User: The target is a GNAT family acetyltransferase from Eubacteriales.

Target sequence: MDNNRIMKIDYEWTDGSNEDFHKFYLKTEEFYSSIVGGLKNRTAFVPYNISESIPYVLIASVSDKAVGCAGLKAYSDSEVEIKRVWVDPEFRGNHISTALMDALEKKALELGFNRAILQTRPQMEEAVHLYTKRGYALIDNYPPYDKLEGAICFAKEL

Starting binder: MEEFTREEFLALMRAVGLNYKRQFGGDRAAVIAYMENIMAGLLRFADYYPTDEEIDRLADEFERQ

Predicted starting complex, target first:
Amino acid sequence: MDNNRIMKIDYEWTDGSNEDFHKFYLKTEEFYSSIVGGLKNRTAFVPYNISESIPYVLIASVSDKAVGCAGLKAYSDSEVEIKRVWVDPEFRGNHISTALMDALEKKALELGFNRAILQTRPQMEEAVHLYTKRGYALIDNYPPYDKLEGAICFAKEL
Amino acid sequence: MEEFTREEFLALMRAVGLNYKRQFGGDRAAVIAYMENIMAGLLRFADYYPTDEEIDRLADEFERQ
């Protein structure tokens, strides 16, 4: 499905070693710090996120420049965790996050998962809106997020 | 832009408040203040804000949890 008809957006599958994926992680951390009051509130996340290898990563690009990403990592035999959904602010409103999520949900089904789960923060307002409007339901926080201050969790049956 | 429905907004407010209370054990006023502060940032996706009665009903629910 074409976006606004004048912007061509390419989507490419890769993995967590992708350099652009790492740069988006840094942008996400910078954004989060600006809205929740600095690095103190982010220190509990850093070892968890940096130490993970995310095997399925989708990169959105415009004219060979990466502009967004999202990743999948198995959580259990039937559940896949959606991780690091990000779209650069200047490219929002072009349906990129919708396309990323469509592709991730399809990939999750192809890999044999029937339930997608994720954790976010309510201050990640665009993400909360995206998941809510895509039919994700709020659930009790699952480990390790059941001990994480201020986290909220969503799930969707695929 | 699709706005939150009333039900979606209240569900988010409930989740935010309940998670805060479970993690910090805050009194009623602290939980309400936290909910309202967080949900204020989501108002750009809504043309609805809960009444004091709706917020009190949520707070009552948390005390029964």

Model: All structures and binding outcomes here are computed, not measured.

User: The binder's Phe4 touches target His129 and Thr132, Leu12 touches target Val128 and Leu138, and Phe45 touches target Glu125, Glu126 and His129. Is tryptophan in place of both phenylalanines, with aspartate in place of Leu12, likely to hurt?

Model: Yes, predicted binding falls sharply, with no reliable pose. Burying aspartate against hydrophobic residues is a plausible cause.

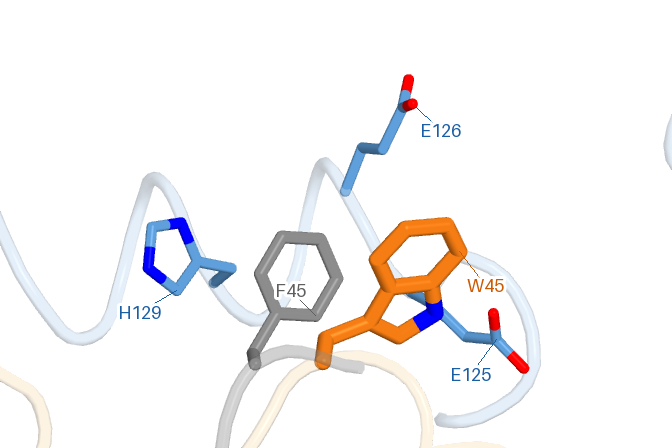
Tryptophan (orange) in place of Phe45 (gray), overlaid on the earlier pose by target Glu125, Glu126 and His129 (blue). Here and below, any dashes link polar atoms that lie close in one sampled model; the text counts only contacts that most of the models share.

User: Would serine in place of Met1 and Phe4, with tyrosine in place of Glu3, strengthen the grip? Met1 grazes target His129; Glu3's backbone hydrogen-bonds to target Lys133.

Model: No, the modelled grip is far weaker and the placement uncertain. Serine probably cannot replace Phe4's aromatic packing.

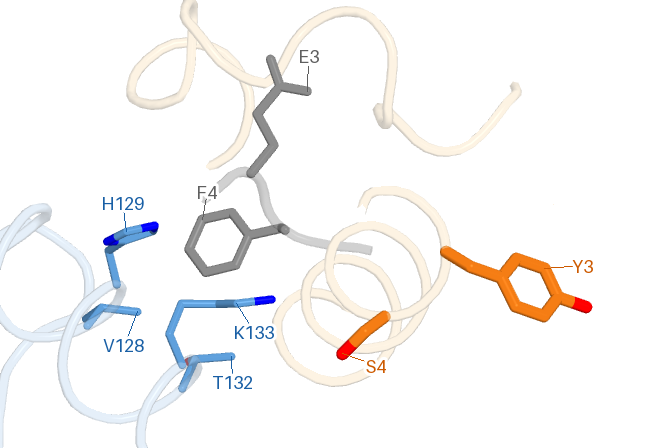
Binder Ser4 and Tyr3, overlaid near target His129, Thr132 and Lys133.

User: Does tryptophan in place of Glu2, with tyrosine for Asn19 and histidine for Arg44, weaken binding? On the target, Glu2 contacts His129 and Lys133, Asn19 hydrogen-bonds to Asn141 and Ala151, and Arg44 pairs with Glu125 and Glu126.

Model: Yes, greatly, in the prediction. No clear pose emerges; the larger aromatics may not fit.

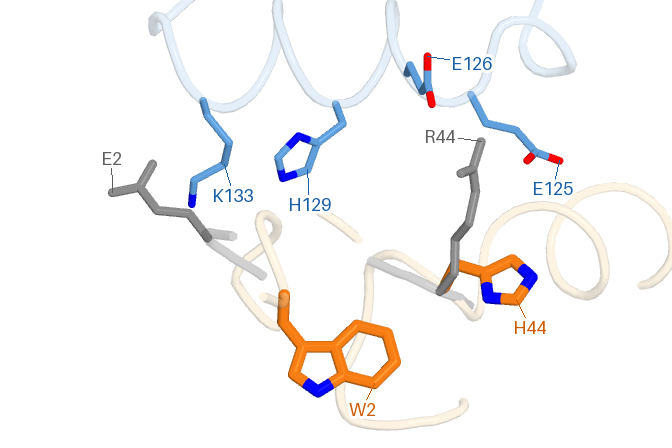
Binder Trp2 and His44, overlaid near target Glu125, Glu126 and His129.

User: Those mutations at 2 and 44 again, with glutamine in place of Glu8, which salt-bridges target Lys133: gain, loss or wash?

Model: A large predicted loss, without dependable docking. Removing charged partners may contribute.

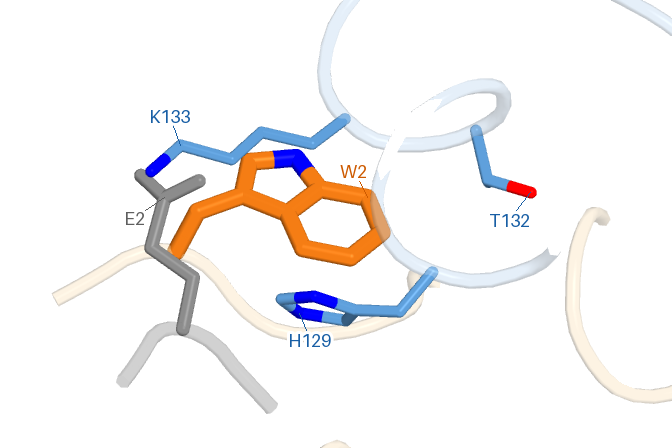
Binder Trp2 near target His129 and Lys133.

User: Where does proline in place of Glu3, with leucine for Val16 and tyrosine for Phe45, land against the start? Val16 rests on target Pro122.

Model: Above it in predicted binding, becoming the current lead. Pro3 and Tyr45 preserve their predecessors' contacts, while Leu16 reaches target Leu138 and Ile152. Better hydrophobic filling may help, though no mutation is isolated.

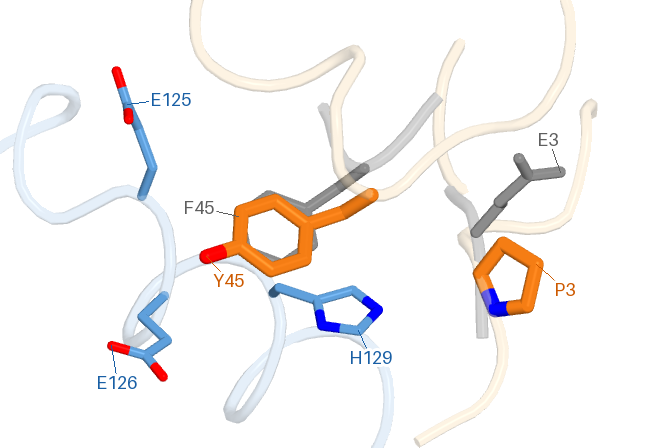
Binder Tyr45 and Pro3, with target Glu125, Glu126 and His129.

User: Is serine in place of Met1 and Asp27, with histidine for Asn19, likely to hurt? Met1 now touches target His129, Leu130 and Lys133, Asn19 bonds to target Asn141, and Asp27 has no lasting contact.

Model: Yes, predicted binding drops. Ser1 loses packing, His19 meets target Ala151 and Ile152, and binder Gln23 loses its bond to that alanine. These contacts don't identify the cause.

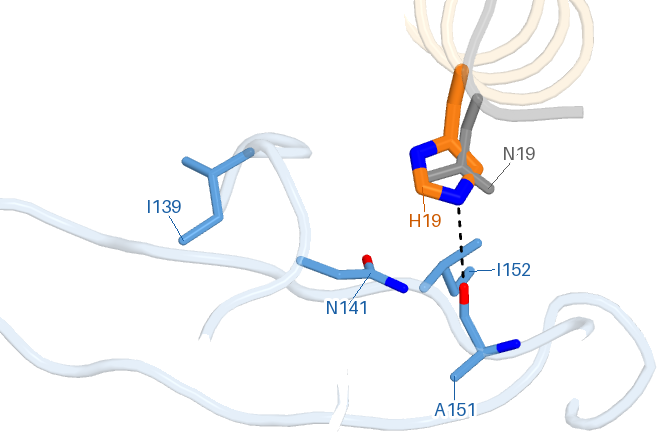
Binder His19 near target Asn141, Ala151 and Ile152.

User: Would isoleucine in place of Glu2, tyrosine for Phe24 and phenylalanine for Arg44 strengthen binding? Glu2's backbone bonds to target His129, Phe24 touches target Glu149, and Arg44 now lacks a steady partner.

Model: No, expected binding is much weaker. Without a trustworthy pose, the reason is unclear.

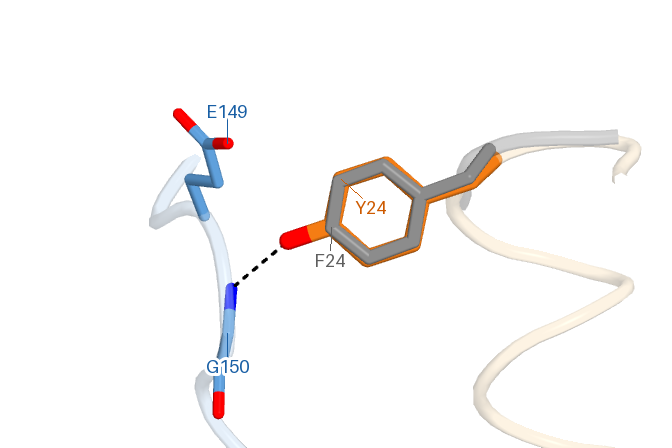
Binder Tyr24 near target Glu149 and Gly150.

User: Does histidine in place of Phe4, with serine for Glu8 and isoleucine for Leu42 and Tyr45, weaken binding? All four contact the target helix spanning Glu125 to Lys133.

Model: Yes, severely, with no settled pose predicted. Smaller side chains probably cover that helix poorly.

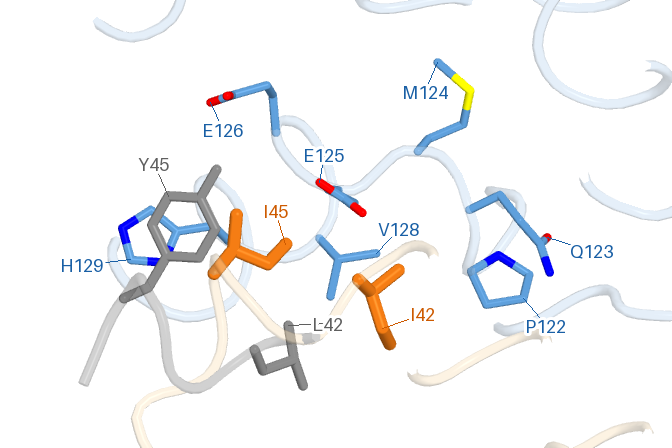
Binder Ile45 and Ile42 near target Glu125, Val128 and His129.

User: Asparagine in place of Phe4, valine for Arg22 and leucine for Gln23: gain, loss or wash? Arg22 salt-bridges target Asp140; Gln23 bonds to the target backbone at Gly150 and Ala151.

Model: A heavy computed loss, with uncertain placement. Valine and leucine side chains cannot make those polar bonds, which may compound losing Phe4.

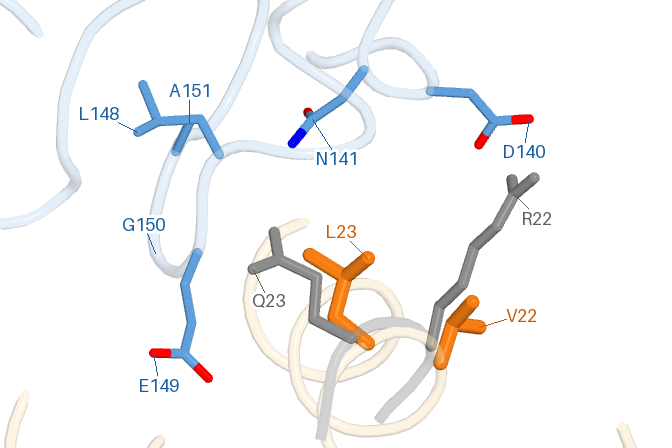
Binder Leu23 and Val22, overlaid near target Asp140, Gly150 and Ala151.

User: Where does leucine in place of Met1, Ala15 and Ile38, with proline for Arg44, land? Ala15 sits against target Leu138, and Ile38 against target Pro122.

Model: Far below the current lead, with no convincing predicted pose. Position 15 may lack room for leucine.

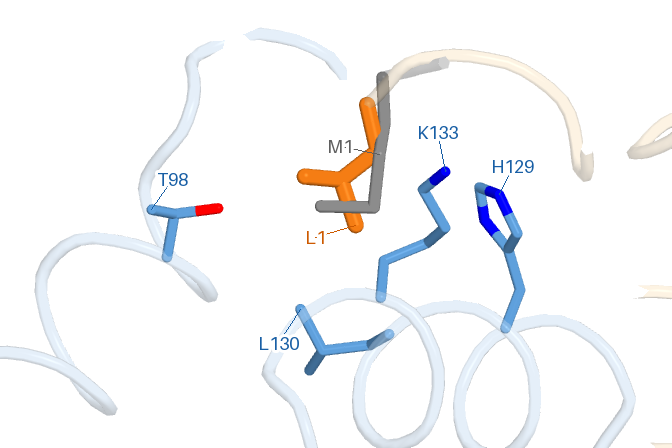
Binder Leu1 near target His129, Leu130 and Lys133.

User: Is threonine in place of Ala15, with tyrosine for Leu16 and Gln23, likely to hurt? Ala15 and Leu16 share target Leu138.

Model: Yes, the predicted interaction suffers badly and its geometry is unresolved. Three enlarged side chains could crowd the interface.

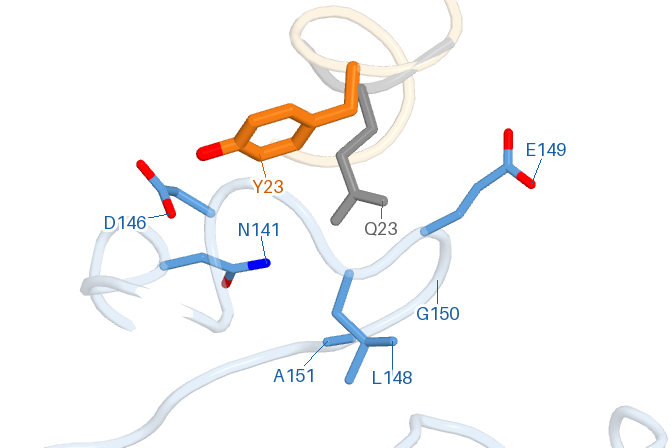
Binder Tyr23, overlaid near target Asn141, Gly150 and Ala151.

User: Would glutamate in place of Leu12, threonine for Gly41 and phenylalanine for Tyr45 strengthen the grip? Leu12 nestles against target Val128, Leu138 and Phe154; Gly41 skims target Glu125.

Model: No, the modelled grip weakens greatly, leaving no reliable pose. Again, an acid at 12 probably suits this hydrophobic patch poorly.

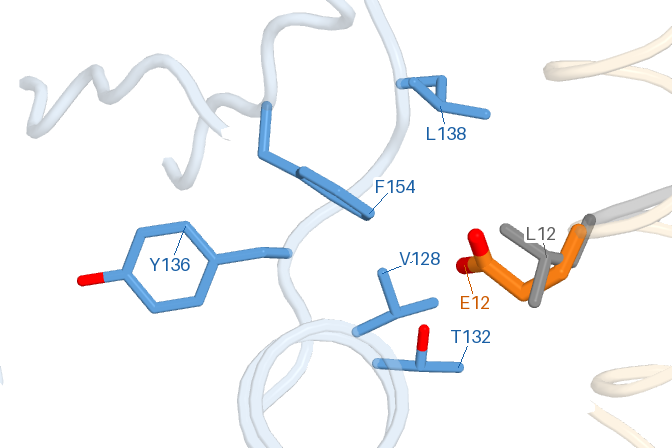
Binder Glu12, overlaid near target Val128, Leu138 and Phe154.

User: Does glutamine in place of Met1, with leucine for Glu2, aspartate for Asn19 and tyrosine for Arg22, weaken binding? The first two contact target His129, the others target Asn141 and Asp140.

Model: Yes, predicted binding plunges, with no clear docking. Exchanging a positive charge for a nearby negative one may repel target Asp140.

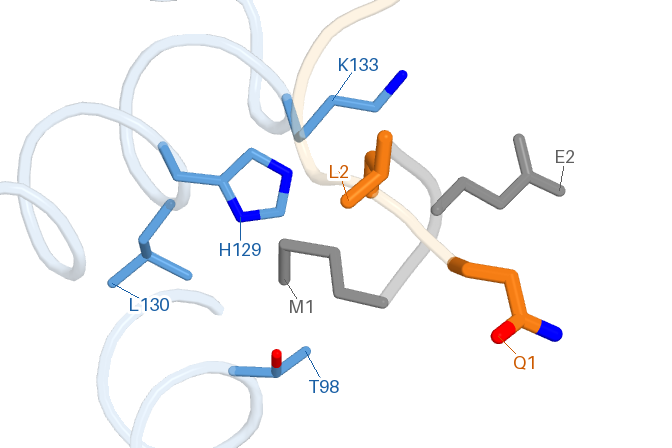
Binder Gln1 and Leu2, overlaid near target His129 and Lys133.

User: Alanine in place of Met1, methionine for Glu2 and histidine for Tyr34, which brushes target Pro122: gain, loss or wash?

Model: A large predicted loss. Ala1 only grazes target His129, Met2 keeps the backbone bond, His34 lacks steady contact, and Gln23 releases target Ala151. These modest changes don't explain the drop's size.

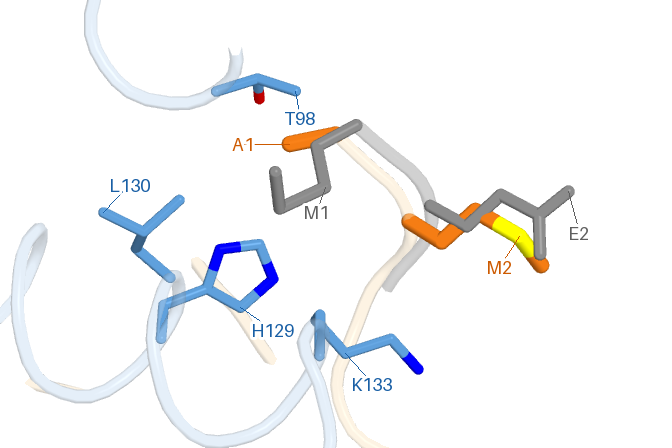
Binder Ala1 and Met2 near target His129 and Lys133.

User: Where does histidine in place of Asn19, with glutamine for Phe24 and glycine for Arg44, land? Asn19 bonds to target Asn141; Phe24 leans on target Glu149.

Model: Above the current lead in the predictions, so it takes over. His19 hydrogen-bonds to target Asn141 and Ile139's backbone and touches target Ile152. Gln24 makes only glancing contact, Gly44 nothing steady, and Gln23 trades its backbone partners for packing against target Asn141. His19's bonds may help, but it also appears in a losing variant, so context seems important.

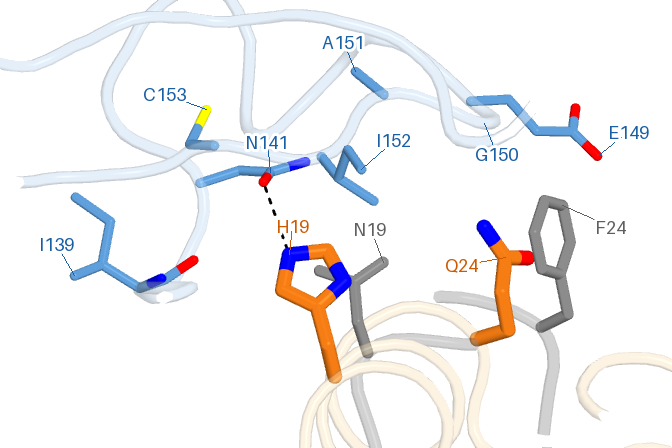
Binder His19 and Gln24 near target Ile139, Asn141 and Glu149.

User: Is leucine in place of Ala15, with asparagine for His19 and arginine for Gln23, likely to hurt? Ala15 touches target Leu138, the others target Asn141.

Model: Yes, expected binding falls steeply, without a dependable pose. Crowding at 15 and losing His19's contacts are both plausible causes.

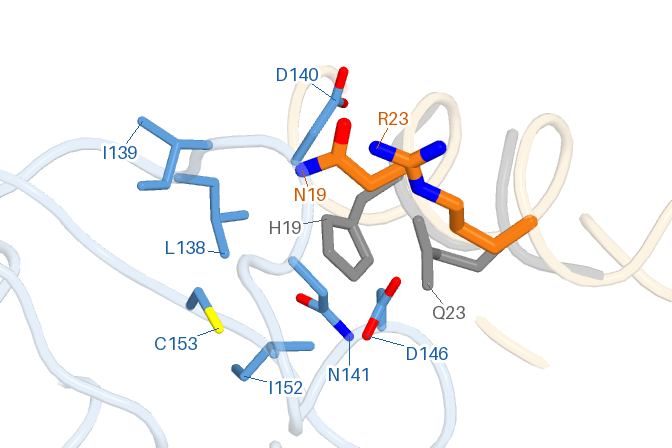
Binder Asn19 and Arg23, overlaid near target Ile139, Asn141 and Ile152.

User: Would phenylalanine in place of Met1, asparagine for Arg22 and aspartate for Gly41 strengthen binding? Their target neighbours include Leu130, Asp140 and Glu125, respectively.

Model: No, computed binding is far weaker and the pose uncertain. Losing the salt bridge and placing an acid beside target Glu125 may both cost.

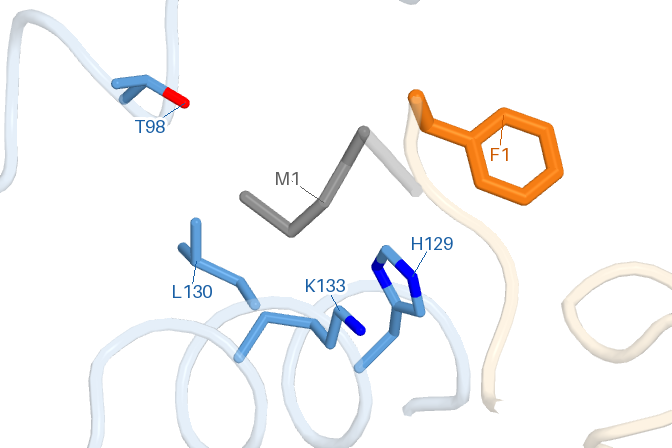
Binder Phe1 near target His129, Leu130 and Lys133.

User: Does serine in place of Met1, with valine for Ile38, aspartate for Glu54 and alanine for Arg57, weaken binding? Ile38 touches target Pro122; the last two, in the binder's third helix, have no steady target partners.

Model: No, predicted binding strengthens, making this the current lead. Val38 keeps that contact and binder Leu42 gains packing against target Val128, while Ser1 gives up packing. The contacts don't clearly explain the gain.

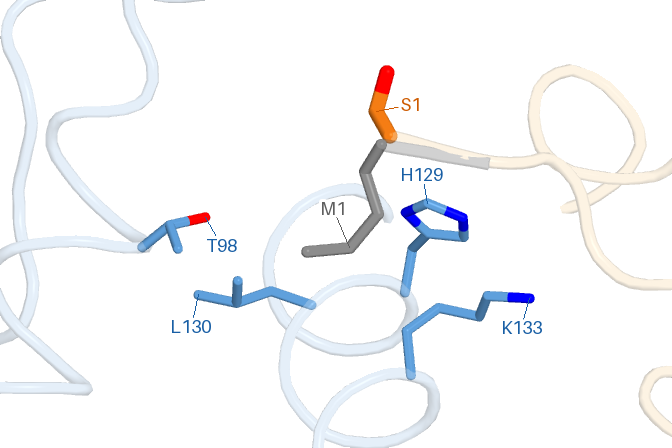
Binder Ser1 near target His129, Leu130 and Lys133.

User: Which variant is best overall, and what does this target want?

Model: That last one, predicted to bind far better than the start: SEPFTREEFLALMRALGLHYKRQQGGDRAAVIAYMENVMAGLLGYADYYPTDEDIDALADEFERQ

It carries Ser1, Pro3, Leu16, His19, Gln24, Val38, Gly44, Tyr45, Asp54 and Ala57.

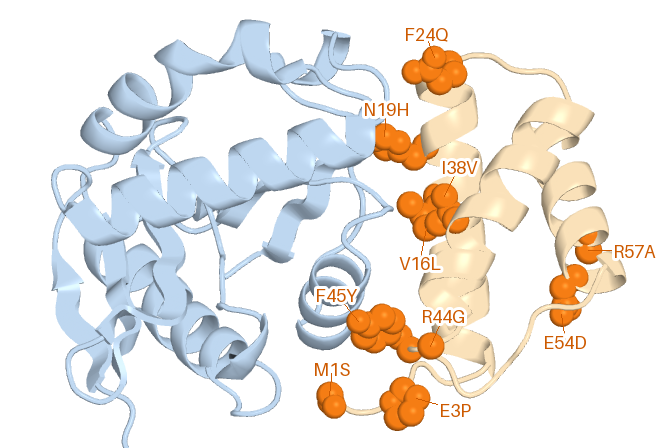
The final complex, target pale blue and binder pale orange, with changed side chains as orange spheres.

Because mutations come in groups, individual preferences are inferences. The predictions favor a hydrophobic centre: binder Leu12, a small Ala15 and Leu16 across target Val128, Leu138 and Ile152, flanked by binder Val38 and Leu42. They favor aromatics at binder positions 4 and 45 around target His129. At the polar rim, they favor binder Glu8 pairing with target Lys133, binder Arg22 with target Asp140, and binder His19 and Gln23 beside target Asn141.

They disfavor acids at binder position 12, larger residues at 15 or 41, replacing Phe4 or Gln23, and removing either salt bridge.